The target is the type IV pilus biogenesis/stability protein PilW from Plesiomonas.

Target sequence: MGLCAMRAGKTQEAEGYLIRALKHEPAKGSRLMLLADNELKSGNRAQAQFMLATYDRVLPPSADSLWMHIRLAKINNQYSALNQYGQQLAREYPQSQRYQQFLANEY

Starting antibody Fv, numbered sequentially along each chain: VH: QVQLVQSGAEVKKPGASVKVSCKASGYTFTNNMIHWVRQAPGQGLEWMGYIIPKIDYTKYHQNFKDRVTMTRDTSISTAYMELSRLRSDDTAVYYCARSSVRKDYGLFIDYWGQGTTVTVSS VL: DIVMSQSPSSLSASVGDRVTITCKSSQSLISSENGKDLLAWYQQKPGKSPKLLIYWASNLASGVPDRFSGSGSGTDFTLTISSLQPEDFATYYCQQNSNGYTFGQGTKLEIK

Folding the sequences together gives this model.
Amino acid sequence: MGLCAMRAGKTQEAEGYLIRALKHEPAKGSRLMLLADNELKSGNRAQAQFMLATYDRVLPPSADSLWMHIRLAKINNQYSALNQYGQQLAREYPQSQRYQQFLANEY
Amino acid sequence: QVQLVQSGAEVKKPGASVKVSCKASGYTFTNNMIHWVRQAPGQGLEWMGYIIPKIDYTKYHQNFKDRVTMTRDTSISTAYMELSRLRSDDTAVYYCARSSVRKDYGLFIDYWGQGTTVTVSS
Amino acid sequence: DIVMSQSPSSLSASVGDRVTITCKSSQSLISSENGKDLLAWYQQKPGKSPKLLIYWASNLASGVPDRFSGSGSGTDFTLTISSLQPEDFATYYCQQNSNGYTFGQGTKLEIK
């Protein structure tokens, strides 16, 4: 059911199944962010944004989710948002590899 | 070659403020953190805080948060530390220093400025 | 605040001696990111800026002689100089970067 909805385009039904999966197994959040990163590398910005928005509904910020926000903000020329997410990454995850990548300008 | 060059010695009266500069060269200024560390005569190193030049984000040690302001001007690769309401026990050498951002080195301080002597006397 | 305590405050030793300096933190310094200790050692000679010796508790910084070594994990750390040289007269500081960048109070090493 969710797969059919995703093949037909983004729908609330597909989002609903993903939200339930993340609530049941929160560890899948890291995998979701890896998949979102792959979508972004493939040029599928809209799909990456959908996956990040779904993550944010269910799970607290993580170094990986803040990293996705920074990358999308850069691509969308949203420099105020990029700065705000960068500050949150610095404040909450100062020892993360994503923070080091952000400092080194690797986004 | 990484280099941090600080402004010259300062003599101040109690109640005044001091602003020390730290000009960076030999690396991309916005890719690192800049720390400020002081050392009173005959005493140990005291971390005051850091600034992240890329995003103008600061973290201050609790002992200084009410009196210190750290800023930067990215167009000239320069960081600043201003300490207000000076007291005689603020007499110290003030260092700027940068952290590495290489993942194989972590965020440890790897280069230091030459230090700026600030003397606070009545 | 993470409190860093060094021992001893000062010591005297002869050239060729093995010297150890200890550092204790009030909290574990093990990074949840990579399992390494967020602990560094610095050397400061009189009138000079500090110099990085050891990072991640045991990794020797570039250009530092191999007579220097770091050990320990969690809350207890040791800096060792295996054969003391005249140029090793200095004050040594441990420093954590787990929460802020606080230093130990320092250990002054005097050469007899």
């Amino acid at each position: 059911m969710g797969l059919c909805a995703m093949r037909a385009g983004k729908t609330q039904e597909a989002e609903g199944y993903l939200i339930r999966a993340l609530k049941h197994e929160p560890a899948k959040g890291s995998r979701l962010m890896l998949l979102a990163d792959n979508e972004l590398k493939s040029g599928n910005r809209a799909q990456a944004q959908f996956m990040l928005a779904t993550y944010d509904r269910v799970l607290p910020p993580s170094a990986d989710s803040l990293w996705m926000h920074i990358r999308l903000a850069k691509i969308n020329n949203q420099y105020s948002a990029l700065n705000q997410y960068g500050q949150q990454l610095a404040r909450e995850y100062p020892q993360s590899q994503r923070y080091q990548q952000f400092l080194a300008n690797e986004y | 070659q990484v280099q941090l060059v600080q402004s010259g010695a300062e003599v101040k009266k109690p109640g005044a403020s001091v602003k020390v500069s730290c000009k960076a060269s030999g690396y991309t200024f916005t890719n690192n953190m800049i720390h400020w560390v002081r050392q009173a005569p005959g005493q140990g190193l005291e971390w005051m805080g850091y600034i992240i030049p890329k995003i103008d984000y600061t973290k201050y040690h609790q002992n200084f948060k009410d009196r210190v302001t750290m800023t930067r001007d990215t167009s000239i690769s320069t960081a600043y530390m201003e300490l207000s309401r000076l007291r005689s026990d603020d007499t110290a050498v003030y260092y700027c220093a940068r952290s590495s951002v290489r993942k194989d080195y972590g965020l440890f301080i790897d280069y230091w400025g030459q230090g700026t002597t600030v003397t606070v006397s009545s | 605040d993470i409190v860093m305590s060094q021992s001893p405050s000062s010591l005297s030793a002869s050239v060729g001696d093995r010297v150890t300096i200890t550092c204790k933190s009030s909290q574990s310094l093990i990074s949840s990111e990579n399992g390494k200790d967020l602990l560094a050692w610095y050397q400061q000679k009189p009138g000079k800026s500090p110099k990085l010796l050891i990072y991640w508790a045991s990794n020797l910084a570039s250009g530092v002689p191999d007579r220097f070594s770091g050990s320990g994990s969690g809350t207890d750390f040791t800096l060792t100089i295996s054969s003391l040289q005249p140029e090793d007269f200095a004050t040594y500081y441990c420093q954590q970067n787990s929460n802020g960048y606080t230093f130990g109070q320092g250990t002054k090493l005097e050469i007899k």

All structures and binding effects described here come from computed models of the complex, not from measurements.

In silico, the affinity of the heavy-chain Y57F + light-chain S31N mutant improves over that of the starting design. Heavy-chain F57 rests against target Q87, A90 and R91 just as the tyrosine does, so the hydroxyl appears dispensable. Light-chain S31 has no persistent partner, whereas the longer asparagine hydrogen-bonds to the backbone of target Q95. Nearby, light-chain E33 gains a bond to the backbone of target Q97. These bonds plausibly explain the gain, although neither mutation is tested alone. The mutant becomes the reference.

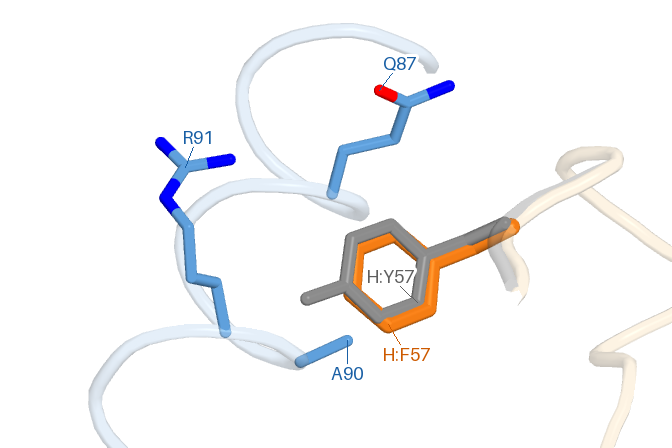
Heavy-chain Y57F beside target Q87, A90 and R91, with the old side chain gray, the new one orange and target residues blue. Here and below, any dashes link polar atoms that lie close in one sampled model; only those that persist from model to model count as bonds in the text.

Heavy-chain I52D is evaluated next, and the predicted effect on binding is strongly favorable. The isoleucine makes nonpolar contact with target Y99 and L103, while the aspartate hydrogen-bonds to Y99. A short carboxylate seems well placed to accept a bond from the tyrosine hydroxyl. Heavy-chain K54 also settles against target Y107. The gain comes despite the loss of hydrogen bonds from heavy-chain N31 and K54 to target N105, and from that lysine to the backbone of target F102. I52D is carried into the reference.

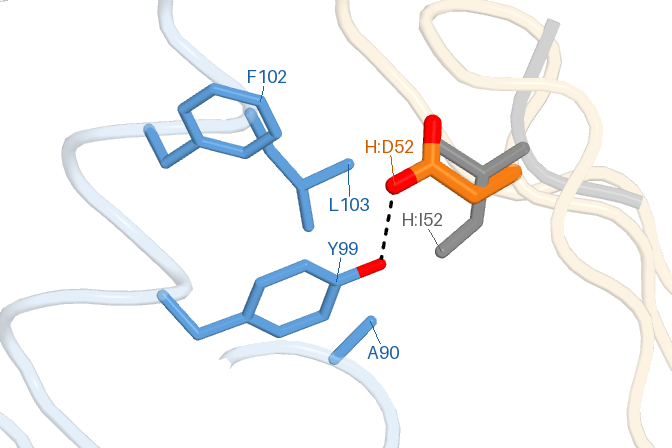
Heavy-chain I52D with target A90, Y99, F102 and L103.

With heavy-chain N31W + K54R, modelled target engagement is greatly reduced relative to the reference. The tryptophan keeps the asparagine's contact with target A104 and adds N105. The arginine stays against target F102 but trades the lysine's packing with L103 and Y107 for hydrogen bonds to N105, Y107 and the F102 backbone. Heavy-chain L107 gains contact with target Y99 and L103, but heavy-chain V101 loses its backbone bond to target Q100 and its contact with L103 and A104. The bulkier pair may thus gain local contacts at the expense of CDR-H3, and neither mutation is kept.

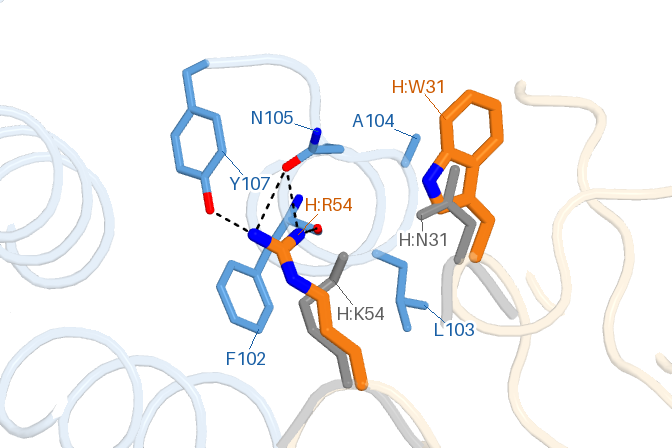
Heavy-chain N31W + K54R with target F102, L103, A104, N105 and Y107.

The computed affinity of the heavy-chain K54I + R102K mutant declines sharply. In the reference, heavy-chain K54 lies along target F102, L103 and Y107, and heavy-chain R102 bonds through its backbone to target Q100. The mutant cannot be placed reliably on the target, so there are no new contacts to show which mutation is responsible.

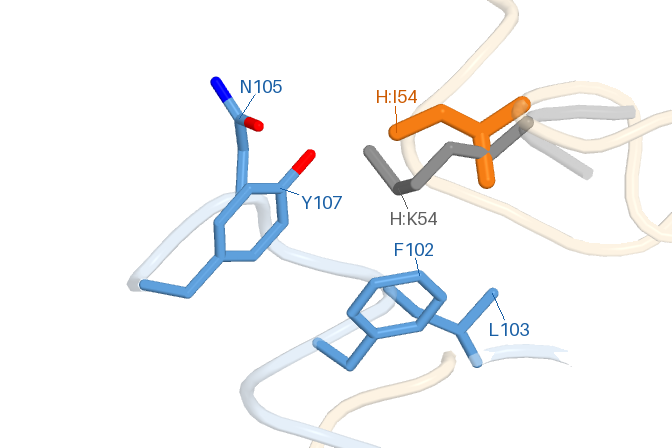
Heavy-chain K54I, laid onto the reference pose, with target F102, L103, N105 and Y107.

For heavy-chain R102H + light-chain L38I, the prediction is strongly unfavorable. The mutations affect the CDR-H3 residue whose backbone bonds to target Q100 and the CDR-L1 leucine that touches target Q95. Histidine is shorter than arginine and mostly uncharged, and isoleucine branches closer to the backbone than leucine. Either could disturb its loop, but the models give no dependable binding mode in which to check this.

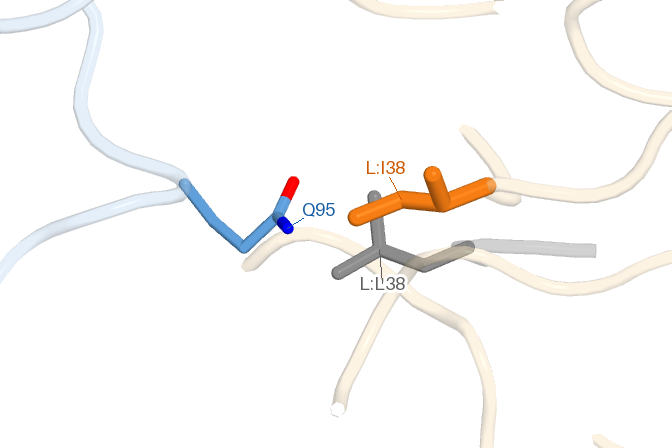
Light-chain L38I beside target Q95.

Heavy-chain K54M alone leaves predicted engagement far below that of the reference. Methionine might be expected to mimic the lysine's aliphatic stem against target F102, L103 and Y107, yet no well-defined complex emerges. Since this mutation is isolated, it suggests that a long, flexible side chain is insufficient here and that the charged amine matters too.

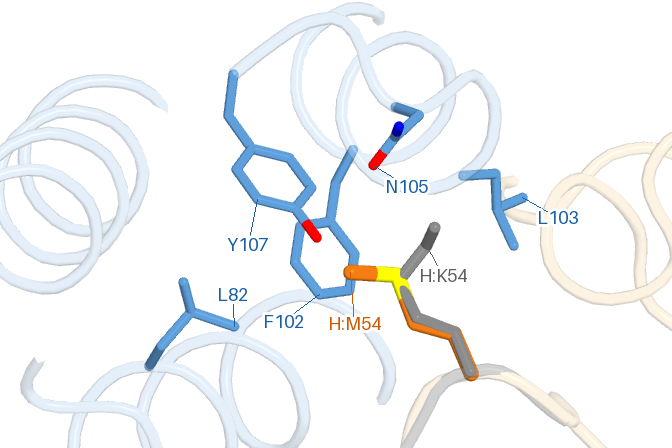
Heavy-chain K54M, laid onto the reference pose, with target L82, F102, L103, N105 and Y107.

In silico, the affinity of the heavy-chain N31D mutant declines relative to the reference. The asparagine sits against target A104, whereas the aspartate hydrogen-bonds to target N105. As the two side chains are nearly identical in shape, the added charge is the likely cause, perhaps because the new bond does not repay the cost of stripping water from a carboxylate.

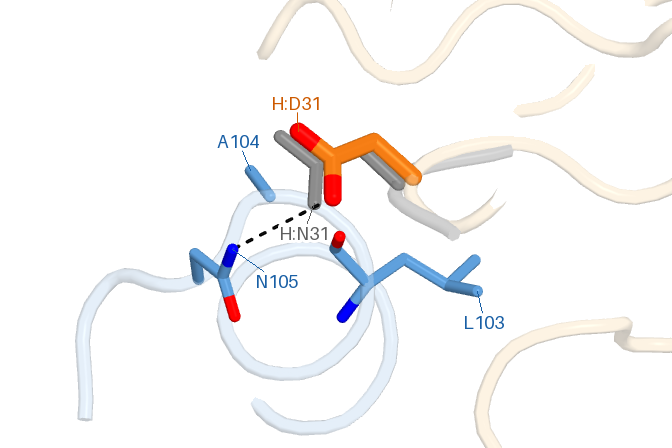
Heavy-chain N31D with target L103, A104 and N105.

Heavy-chain R102Y + G106S is predicted to be highly unfavorable for binding. In the reference, the arginine makes its backbone bond to target Q100, which the glycine only grazes. The mutant has no reliable docked arrangement. Glycine permits backbone angles that serine disfavors, so CDR-H3 may change shape, but replacing the arginine could equally account for the loss.

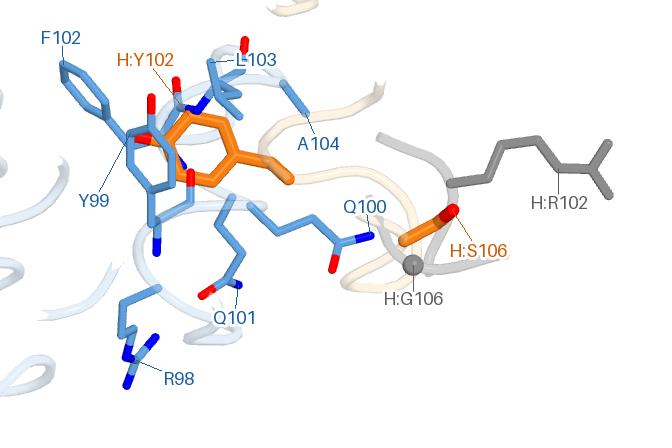
Heavy-chain R102Y + G106S, laid onto the reference pose, with target residues R98 through A104.

The effect of heavy-chain L107V is a large reduction in modelled engagement. Leucine spans target Q95 and Q100, while the shorter valine reaches only Q100. Heavy-chain V101 and R102 both lose their backbone bonds to target Q100, and a restored bond from heavy-chain K54 to target N105 does not compensate. The leucine therefore appears to hold CDR-H3 where its backbone can meet the target.

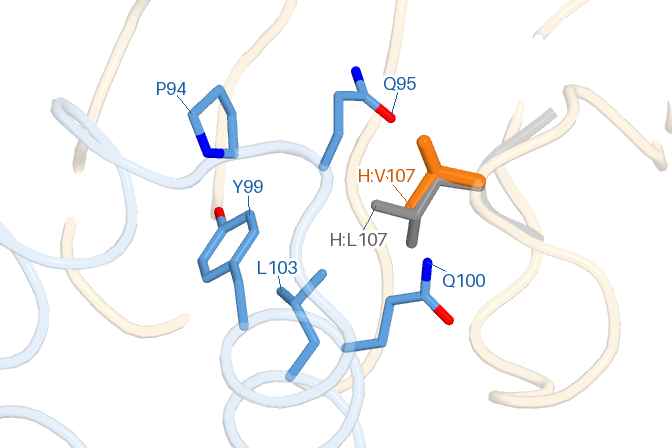
Heavy-chain L107V with target P94, Q95, Y99, Q100 and L103.

The computed affinity of the heavy-chain D52E + D56L mutant falls below that of the reference. The glutamate touches target L103 instead of bonding to Y99, which suggests that an extra methylene carries the carboxylate out of position. Heavy-chain residue 56 only brushes target Q87, whether it is aspartate or leucine, and heavy-chain K54 regains its bond to target N105. The contacts point to D52E, although a contribution from D56L cannot be excluded.

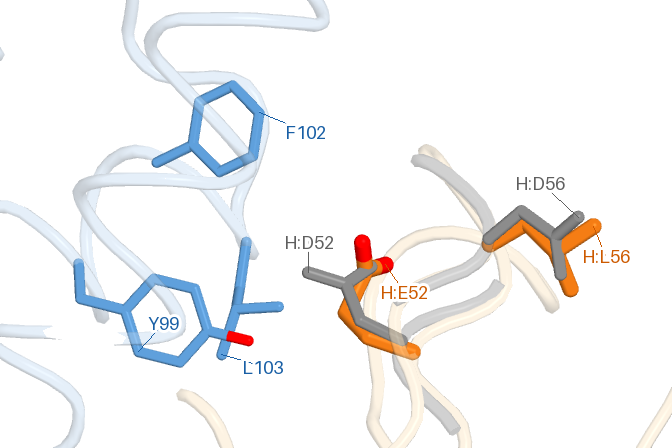
Heavy-chain D52E + D56L with target Y99, F102 and L103.

When heavy-chain M33W + I55E is evaluated, the prediction is strongly unfavorable. The original methionine lies against target Y99 and L103. The isoleucine nestles among target N83, G86, Q87 and F102, with a backbone bond to Q87. Tryptophan may be too large for the first site, and glutamate would bring charge into the second. The mutant's placement is too uncertain to confirm either explanation.

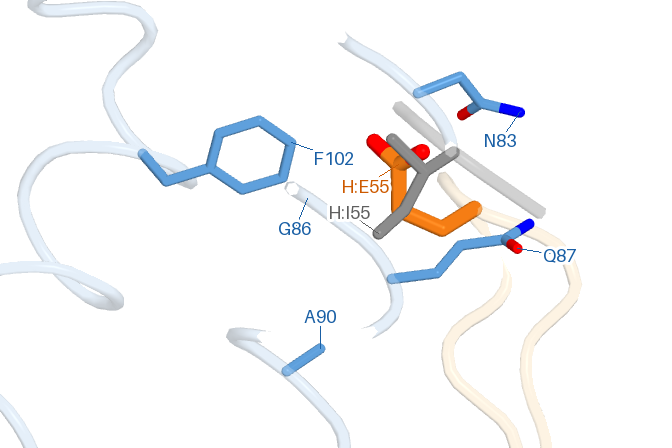
Heavy-chain I55E with target N83, G86, Q87, A90 and F102.

Heavy-chain K54E greatly reduces predicted engagement. The antibody adopts a different pose, in which the glutamate lies against target K28 and R31 and makes a backbone bond to K28, in place of the lysine's contacts with target F102, L103 and Y107. Charge reversal seems incompatible with the original site, and the new contacts are best read as a sign of displacement.

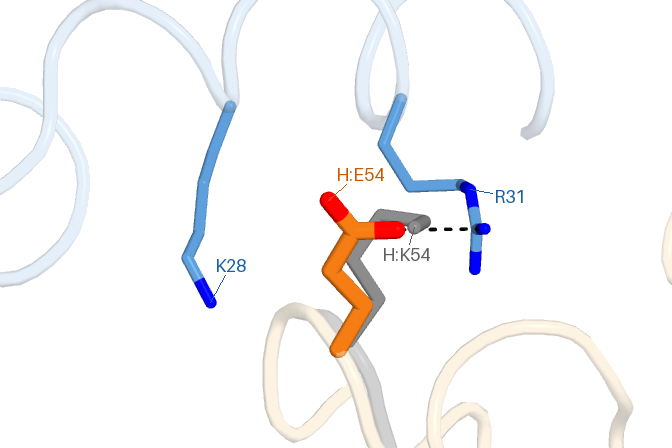
Heavy-chain K54E with target K28 and R31, the reference antibody laid onto the mutant's pose.

In silico, the affinity of the heavy-chain K103Q + L107Q mutant drops steeply. Heavy-chain K103 only skims target Q97, Q100 and E106, and its replacement has no lasting contact. Heavy-chain Q107 keeps the leucine's contact with target Q100 but exchanges Q95 for a bond to the P94 backbone. The pose shifts, heavy-chain K54 leaves target Y107, and heavy-chain V101 and R102 lose their backbone bonds to target Q100. The resemblance to L107V implicates the missing leucine, without clearing K103Q.

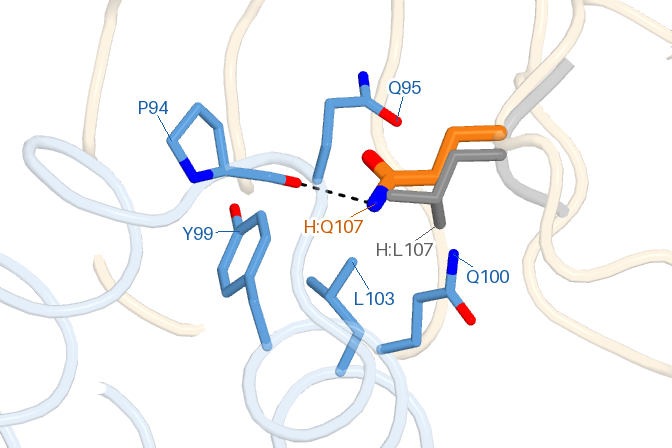
Heavy-chain L107Q with target P94, Q95, Y99, Q100 and L103.

For heavy-chain I55M + light-chain N31L, the computed verdict is highly unfavorable. The first mutation puts a longer, unbranched side chain where isoleucine fits among target N83, G86, Q87 and F102. The second removes the amide that bonds to the backbone of target Q95. Both are plausible liabilities, but with no trustworthy model of the complex, contacts cannot distinguish them.

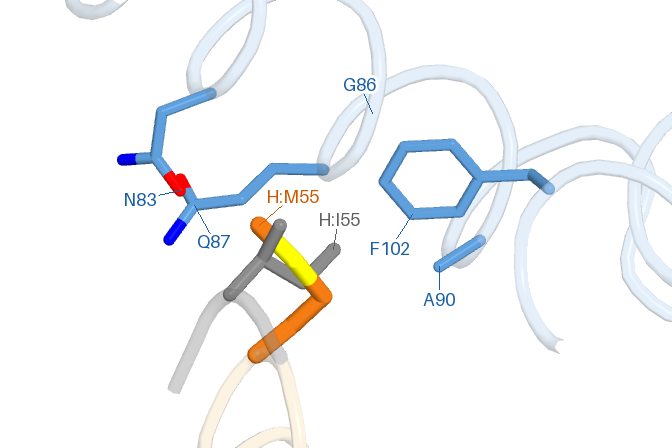
Heavy-chain I55M with target N83, G86, Q87, A90 and F102.

With heavy-chain M33L + I55V, predicted engagement improves relative to the reference. Leucine preserves the methionine's contacts with target Y99 and L103. Valine preserves those of isoleucine with target N83, G86, Q87 and F102, including the backbone bond. Heavy-chain N31 gains contact with target L103, while heavy-chain F57 loses target Q87. The more compact, less flexible side chains may fit more easily, but these small contact changes do not clearly explain the gain, and neither mutation is isolated. Both are kept.

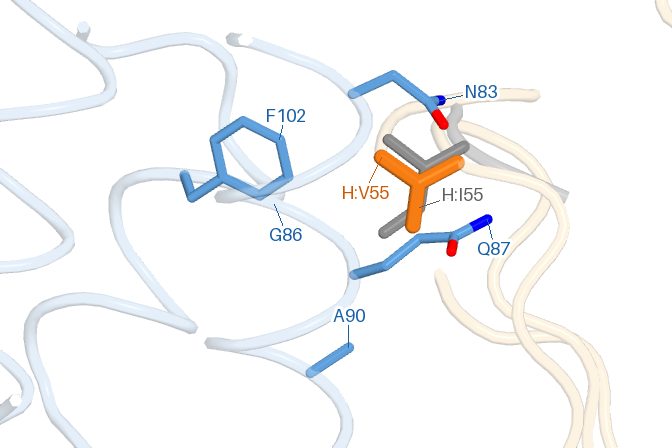
Heavy-chain I55V with target N83, G86, Q87, A90 and F102.

The best design overall combines heavy-chain M33L + I52D + I55V + Y57F with light-chain S31N. Its interface is modelled with confidence, and it is predicted to bind far better than the starting design.

Final sequence: VH: QVQLVQSGAEVKKPGASVKVSCKASGYTFTNNLIHWVRQAPGQGLEWMGYIDPKVDFTKYHQNFKDRVTMTRDTSISTAYMELSRLRSDDTAVYYCARSSVRKDYGLFIDYWGQGTTVTVSS VL: DIVMSQSPSSLSASVGDRVTITCKSSQSLINSENGKDLLAWYQQKPGKSPKLLIYWASNLASGVPDRFSGSGSGTDFTLTISSLQPEDFATYYCQQNSNGYTFGQGTKLEIK

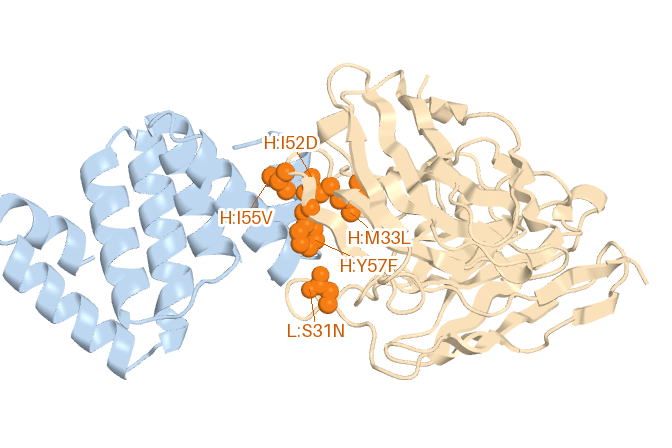
The final complex, with the target pale blue, the antibody pale orange and side chains that differ from the start as orange spheres.

The predictions favor a binder that covers target Y99, F102 and L103 and the neighboring helix from N83 to R91 with closely fitted side chains. On the heavy chain, this means compact aliphatic residues at 33 and 55, phenylalanine at 57, lysine at 54, and a short aspartate at 52 to bond with target Y99. Heavy-chain V101 and R102 supply backbone bonds to target Q100, apparently supported by heavy-chain L107, and in the final model heavy-chain K103 forms a salt bridge with target E106. Light-chain N31 and E33 provide polar partners for the backbone of target Q95 and Q97, while light-chain L38 and N97 also engage target Q95.

The predictions argue against a neutral or acidic residue at heavy-chain 54, a shorter one at 107 and aspartate at heavy-chain 31. Less certainly, because the evidence comes from paired mutations, they disfavor replacing heavy-chain R102, lengthening heavy-chain 52 or 55, and enlarging heavy-chain 31 or 33. New hydrogen bonds are not sufficient in themselves: every mutant that gains one to target N105 is predicted to bind worse, and every mutant seen to lose a backbone bond to target Q100 far worse.